Side-chain preferences of a nanobody against a DUF1508 domain-containing protein

An arginine projects from a strand of the target, a DUF1508 domain-containing protein, and meets two phenylalanines of the starting nanobody, one from CDR1 and one from CDR2. Around it, strands and loops present a mixture of charged, polar and hydrophobic groups.

Target sequence: MGKFVVKPASEGMTFNLFANNGQVICRASQVYASEATCMNGVESVRKNCKSKVEDQTVADYAKLKNPKYEIFMDKNGEKYYFRLKAMNGEIIAVSQGYAGKDSCKNGIESVGKNAPDATVVKEDE

Starting binder: QLQLVESGGGLVQAGGSMRLSCAASRNVFFMEVGWHRQAPGKQRELVAKIFGTNTDYADSVKGRFTISRDNTKNTVYLQMNSLKVEDTAVYYCAADDAFERSSYWGQGTQVTVSS

Folding the sequences together gives this model.
């Protein structure tokens, strides 16, 4: 069972989603102006965490409607990333770089497994 | 536009320690930030990276190097202990932004480890 950790960042609030192994699976895509708007972001991740995956690394990939995950490569072609979009097209979570696409897909699956029932922990920093 | 500026490099004896700093011109907390190095005649290689609290290290530096960050100062550090001559290289700070699909690189700082 994972957890959302909500914490201060430079001039606002942010969150990380942790798996139960202590790894950060994804992070907020932005610094939120308030705790309340940050919590809206957390709830948006819970709502959308089991969305379909648009693999943009496949030539002529089919575009999916939001909400969705997008998989893409960095411009050097070395790392795979995912990001999660809500219904309105806002990017609500971003990932670290993965060396392989399978690892990136496992990261997406991990968000879907950990986010729905994740507790919320507030940290002062 | 994001600017990354490395500092802290120089000459050090084998067995010594050194801390590199990467100052960012704006908040990089949601990015993956890493240190890379390039020795003369070699390809650039990843040394360490940090994403949130996740850290990862090249096998050659595990147990000797530590990456950390201070988001209030927009700074990422590389603490290098037990330095070896083979650690001699130009060290680069890089940030990868999955939101904008962008990568940013510093100009590098020279680290020279003498025997």
């Amino acid at each position: 069972m994972g957890k959302f950790v909500v914490k201060p960042a430079s001039e606002g609030m942010t969150f990380n989603l942790f798996a139960n192994n202590g790894q950060v699976i994804c992070r907020a895509s932005q610094v939120y102006a308030s705790e309340a708007t940050c919590m809206n972001g957390v709830e948006s991740v819970r709502k959308n965490c089991k969305s379909k995956v648009e693999d943009q690394t496949v030539a002529d990939y089919a575009k999916l409607k939001n909400p969705k995950y997008e998989i893409f490569m960095d411009k050097n072609g070395e790392k795979y990333y995912f990001r999660l979009k809500a219904m309105n097209g806002e990017i609500i979570a971003v990932s670290q770089g993965y060396a392989g696409k399978d690892s990136c897909k496992n990261g997406i699956e991990s968000v879907g497994k950990n986010a729905p029932d994740a507790t919320v922990v507030k940290e002062d920093e | 536009q994001l600017q990354l500026v490395e500092s802290g490099g120089g000459l050090v004896q084998a067995g010594g320690s050194m801390r590199l700093s990467c100052a960012a011109s704006r908040n990089v907390f949601f990015m993956e930030v890493g240190w890379h190095r390039q020795a003369p005649g070699k390809q650039r290689e990843l040394v360490a990276k940090i994403f949130g609290t996740n850290t990862d290290y090249a096998d050659s530096v595990k147990g000797r190097f530590t990456i950390s960050r201070d988001n209030t100062k927009n700074t990422v550090y590389l603490q290098m202990n037990s330095l070896k001559v083979e650690d001699t290289a130009v060290y680069y700070c890089a940030a990868d932004d999955a939101f904008e699909r962008s990568s940013y690189w510093g100009q590098g700082t020279q680290v020279t480890v003498s025997s």

All structures and binding effects described here are predictions, not experimental findings. Numbering is sequential along each chain and follows no antibody scheme. Each variant is built on the best design so far, the incumbent, and compared with it.

1. The N27S variant shows essentially unchanged predicted binding. In CDR1, asparagine and serine alike only graze target Ser10 and Val31, so shortening the side chain probably costs little. Binder Phe29 gains a contact with target Lys7, but the starting design remains the incumbent.

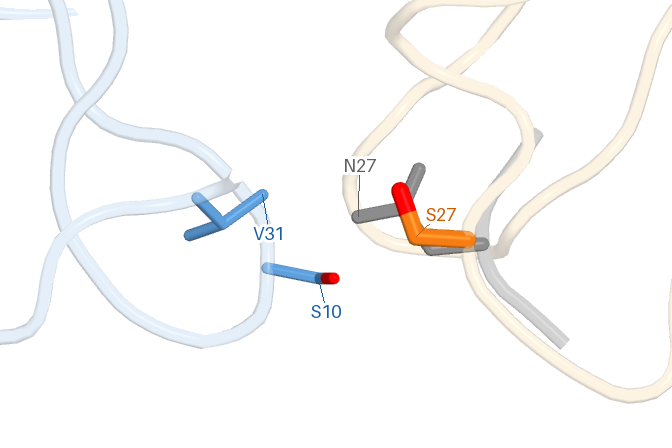
N27S beside target Ser10 and Val31, with the old side chain gray, the new one orange and target residues blue. Dashes in these pictures mark polar contacts in a single prediction; the text goes by what most predictions agree on, which may be fewer bonds.

2. With E32Y and F51L in the binder, the computed verdict is worsened binding. Binder Glu32 had formed a salt bridge with target Lys79 and a hydrogen bond to the Gly97 backbone, while Phe51 in CDR2 lay against target Val24, Arg27, Ser95 and Gln96. The variant has no reliable pose and is dropped, without showing which swap is responsible.

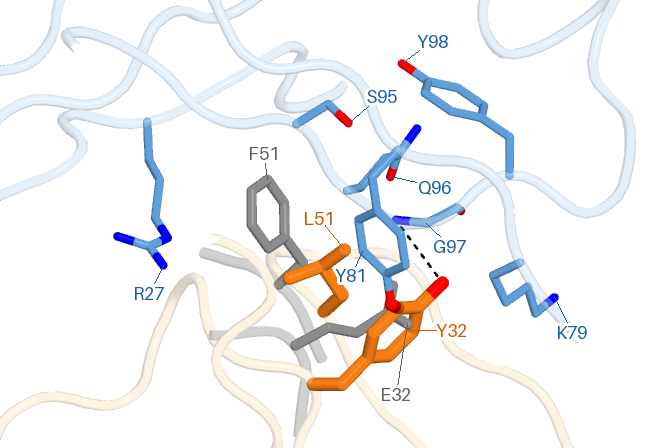
E32Y and F51L with target Arg27, Lys79, Gln96 and Gly97.

3. With F29Y in place, modelled binding is weaker than for the incumbent. Binder Phe29 rests against target Thr14, Arg27, Gln30 and Val31, and the tyrosine version cannot be placed with confidence. The added hydroxyl may be hard to accommodate on a rigid ring.

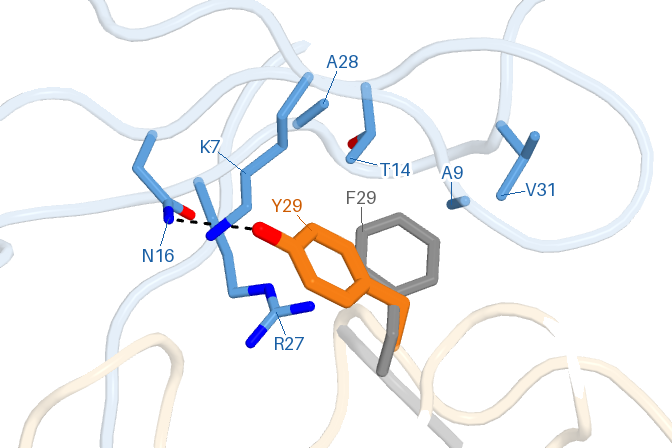
F29Y among target Thr14, Arg27 and Val31.

4. The R101L variant shows poorer predicted binding. Arg101 in CDR3 pairs with target Glu70, hydrogen-bonds to Gln56 and leans on Phe72. Leucine can supply neither polar interaction, which may explain why no dependable pose emerges.

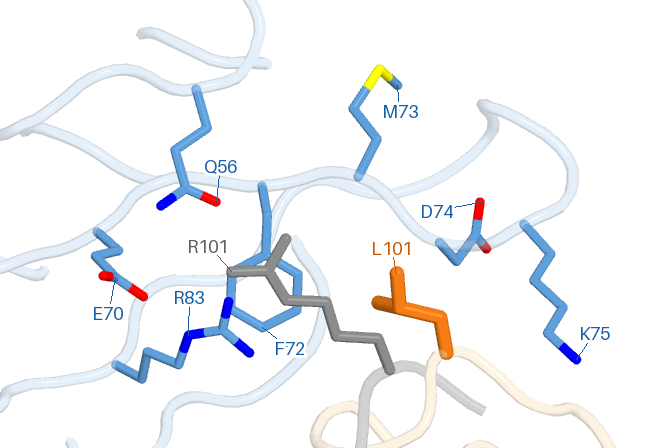
R101L near target Gln56, Glu70 and Phe72.

5. For F30D, the computed verdict is that binding worsens. Binder Phe30 only brushes target Arg27, Ala28, Ser29 and Val94, yet aspartate leaves the pose uncertain. Such light contacts do not explain the loss, though the loop may need a nonpolar residue here.

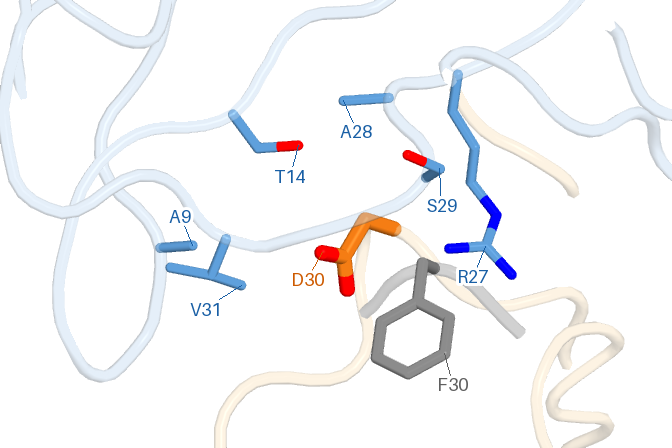
F30D beside target Arg27, Ala28 and Ser29.

6. With F29E in place, predicted binding is far stronger than for the incumbent. Glutamate keeps the backbone hydrogen bond to target Arg27 and trades the ring's broad packing for contact with target Ala9, while binder Arg101 settles against target Arg83. A flexible acid may suit the surroundings of target Arg27 better than either aromatic ring, although no salt bridge appears. The swap is carried forward.

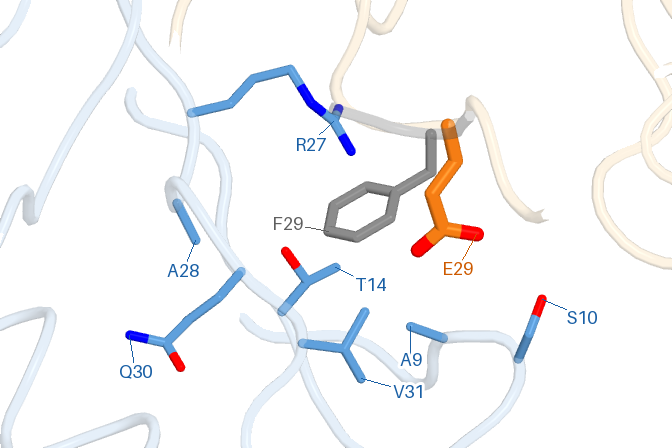
F29E with target Ala9, Ser10 and Arg27.

7. The variant combining E32N and R101W shows far poorer modelled binding. It removes the charges that paired with target Lys79 and Glu70, and no trustworthy pose remains. Losing both salt bridges is a plausible cause, but the effects of the swaps cannot be separated.

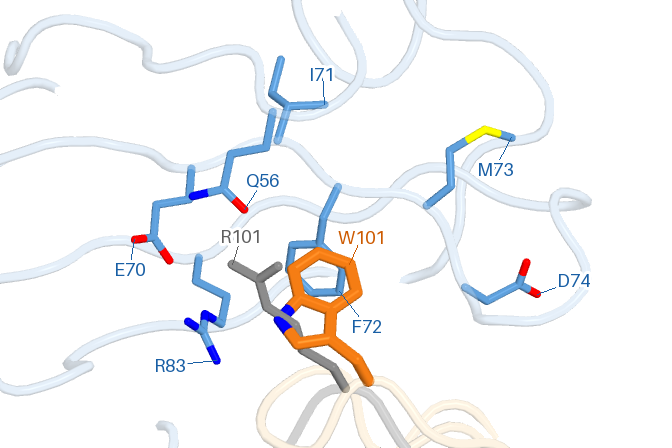
R101W laid onto the earlier design's pose, near target Glu70, Phe72 and Arg83.

8. The computed verdict on N27D is worsened binding. Where asparagine made only glancing contact, aspartate hydrogen-bonds to target Ser10, but binder Glu29 loses its packing against target Ala9. Two nearby acids may unsettle CDR1 by more than the new bond repays.

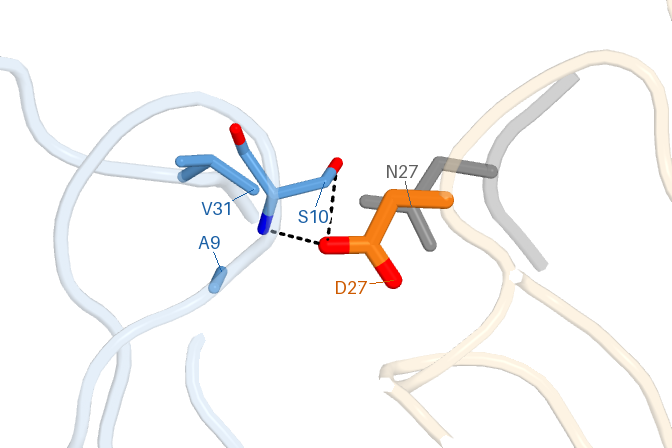
N27D beside target Ala9, Ser10 and Val31.

9. With F51L alone in place, binding is expected to be far weaker than for the incumbent. The binder's ring had spanned target Val24, Arg27, Ser95 and Gln96, and without it the complex has no convincing arrangement. Since leucine is also hydrophobic, the ring's breadth and flatness probably matter.

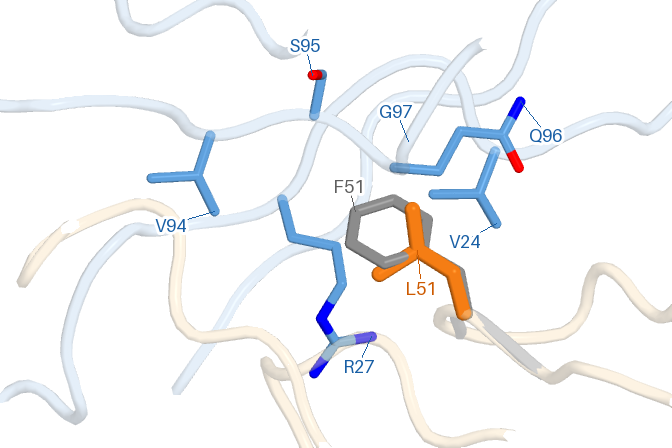
F51L laid onto the earlier design's pose, among target Val24, Arg27, Ser95 and Gln96.

10. The A98P variant shows far poorer predicted binding. Ala98 in CDR3 touches target Tyr81 and Val94, whereas proline retains only Tyr81. Binder Asp96 loses its hydrogen bond to that tyrosine, and binder Glu29 releases target Ala9 and Arg27, the latter now engaged by binder Phe30. Binder Lys49 also approaches the like-charged target Lys79. In this background, proline's rigid ring seems to shift the wider interface.

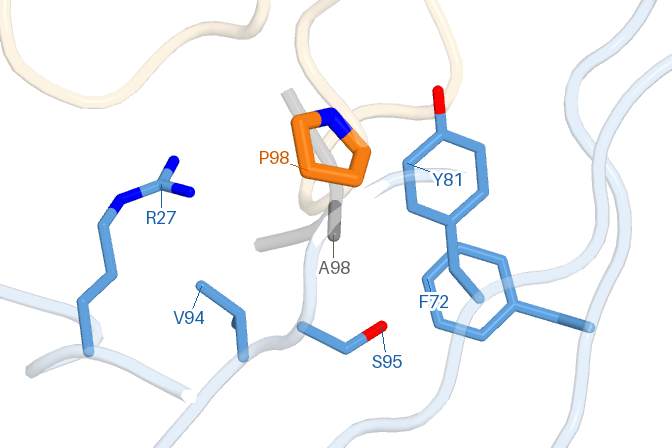
A98P with target Tyr81 and Val94.

11. With F30L in the binder, the computed verdict is improved binding. Leucine packs against target Gln30, where phenylalanine had only skimmed the surface, and binder Glu32 gains contact with target Gln96. Given the aspartate result, a smaller but still nonpolar side chain appears to fit best. Leu30 joins the incumbent.

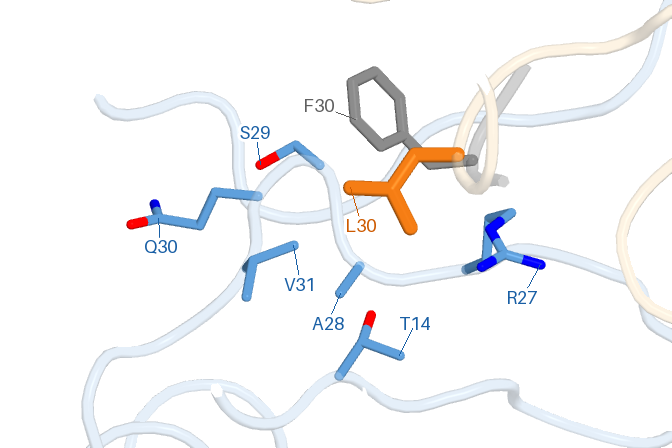
F30L near target Arg27, Ser29 and Gln30.

12. With G52A in place, modelled binding is stronger than for the incumbent. This CDR2 glycine scarcely reached target Arg27, whereas alanine sits against target Val24, taking over that contact from binder Phe51. The methyl group may both cover the valine and steady the loop. The swap is kept.

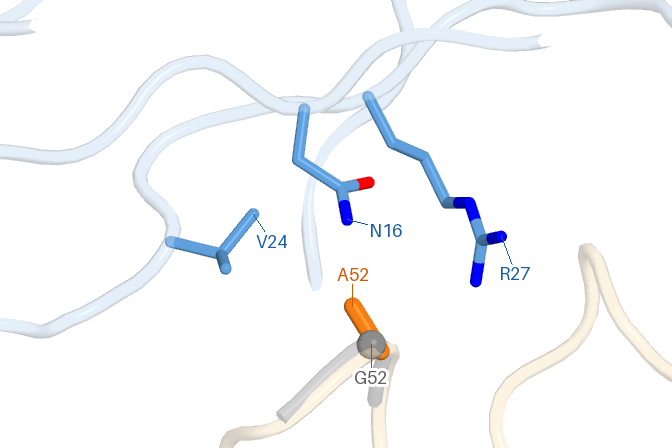
G52A beside target Asn16, Val24 and Arg27.

13. The variant pairing A98P with F99K shows better predicted binding. Proline now preserves alanine's contacts with both target Tyr81 and Val94. Lysine, like the phenylalanine it replaces, lies along target Ser29 and Ile91, presumably using its aliphatic stem, and keeps the backbone hydrogen bond to target Arg83. Binder Phe51 and Ala52 gain packing against target Val94 and Arg27, respectively. Both swaps are retained, but neither can be credited alone, and proline's changed fortunes could also reflect binder Leu30 or Ala52.

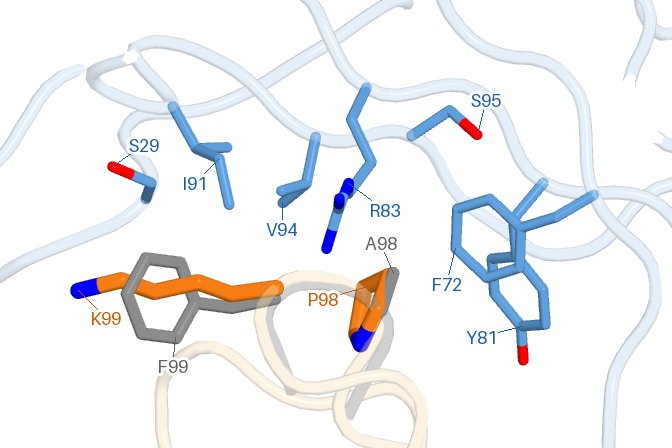
A98P and F99K with target Ser29, Tyr81, Ile91 and Val94.

14. For E32Y alone, the computed verdict is that binding worsens. Tyrosine lies against target Lys79, Tyr81, Gln96 and Gly97, but gives up glutamate's salt bridge to Lys79 and hydrogen bonds to Tyr81 and the Gly97 backbone. Binder Lys49 loses its own bond to that backbone, and binder Phe51 and Ala52 shed their recent gains. Bulk seems a poor substitute for this polar network.

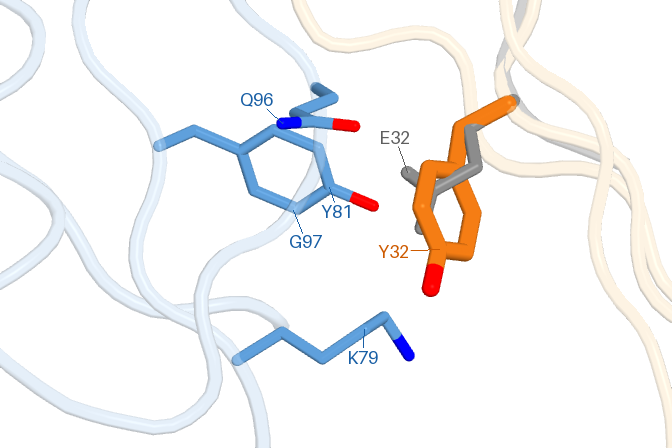
E32Y among target Lys79, Tyr81, Gln96 and Gly97.

15. With R101Y in place, predicted binding is weaker than for the incumbent. Tyrosine keeps the contacts with target Gln56 and Phe72, and hydrogen-bonds to target Arg83, previously a like-charged neighbour. However, the salt bridge to target Glu70 disappears, and binder Phe51, Ala52 and Asp96 lose some packing. Together with the leucine result, this suggests that the charge pair is worth the nearby repulsion.

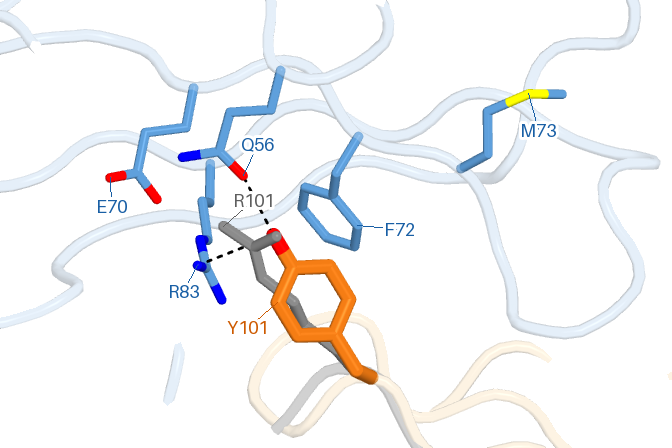
R101Y near target Gln56, Glu70, Phe72 and Arg83.

16. The variant carrying E29I and L30F shows poorer modelled binding. Binder Glu29 had touched target Ala9 and made hydrogen bonds to the Ser10 backbone and, through its own backbone, to Arg27; isoleucine hardly engages the target. Phenylalanine keeps leucine's contact with target Arg27 but exchanges Gln30 for Ser29. CDR3 gains hydrogen bonds to target Arg83 and Ser29, while binder Glu32, Phe51 and Arg101 lose contacts. Either swap could contribute, and neither is kept.

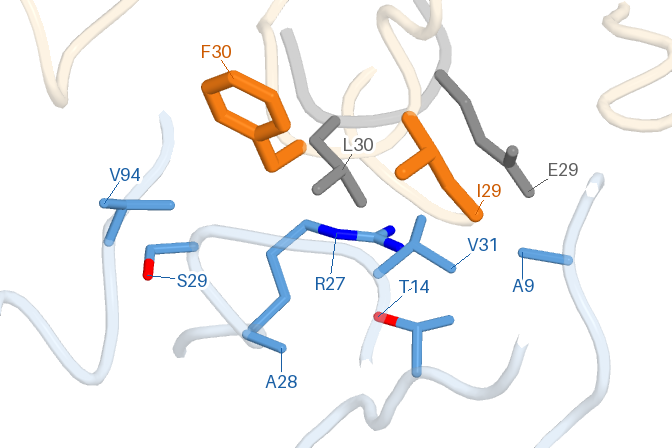
E29I and L30F with target Ala9, Thr14, Arg27 and Ser29.

The best design overall is variant 13, which carries F29E, F30L, G52A, A98P and F99K and is predicted to bind far better than the start, with a confidently modelled interface.

Final binder: QLQLVESGGGLVQAGGSMRLSCAASRNVELMEVGWHRQAPGKQRELVAKIFATNTDYADSVKGRFTISRDNTKNTVYLQMNSLKVEDTAVYYCAADDPKERSSYWGQGTQVTVSS

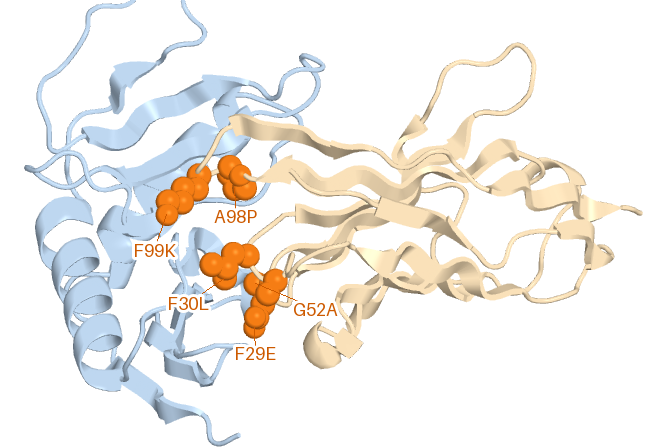
The final complex, with the target pale blue, the binder pale orange and side chains that differ from the start as orange spheres.

The predictions favor a binder that combines an aromatic contact with well-placed charges. Binder Phe51 covers target Arg27 and the stretch from Val94 to Gln96, binder Glu32 and Asp96 pair with target Lys79, and binder Arg101 pairs with target Glu70. In CDR1 they favor glutamate at 29, leucine at 30 and a neutral polar residue at 27. In CDR2, alanine at 52 meets target Val24, as does binder Asn54, which like Asp96 is never varied. Proline at binder position 98 is favored only in the later background that includes Lys99. The changes to avoid in the binder are removing the charge at 32 or 101, replacing the ring at 51 with leucine, placing an aromatic ring at 29, and introducing aspartate at 27 or 30.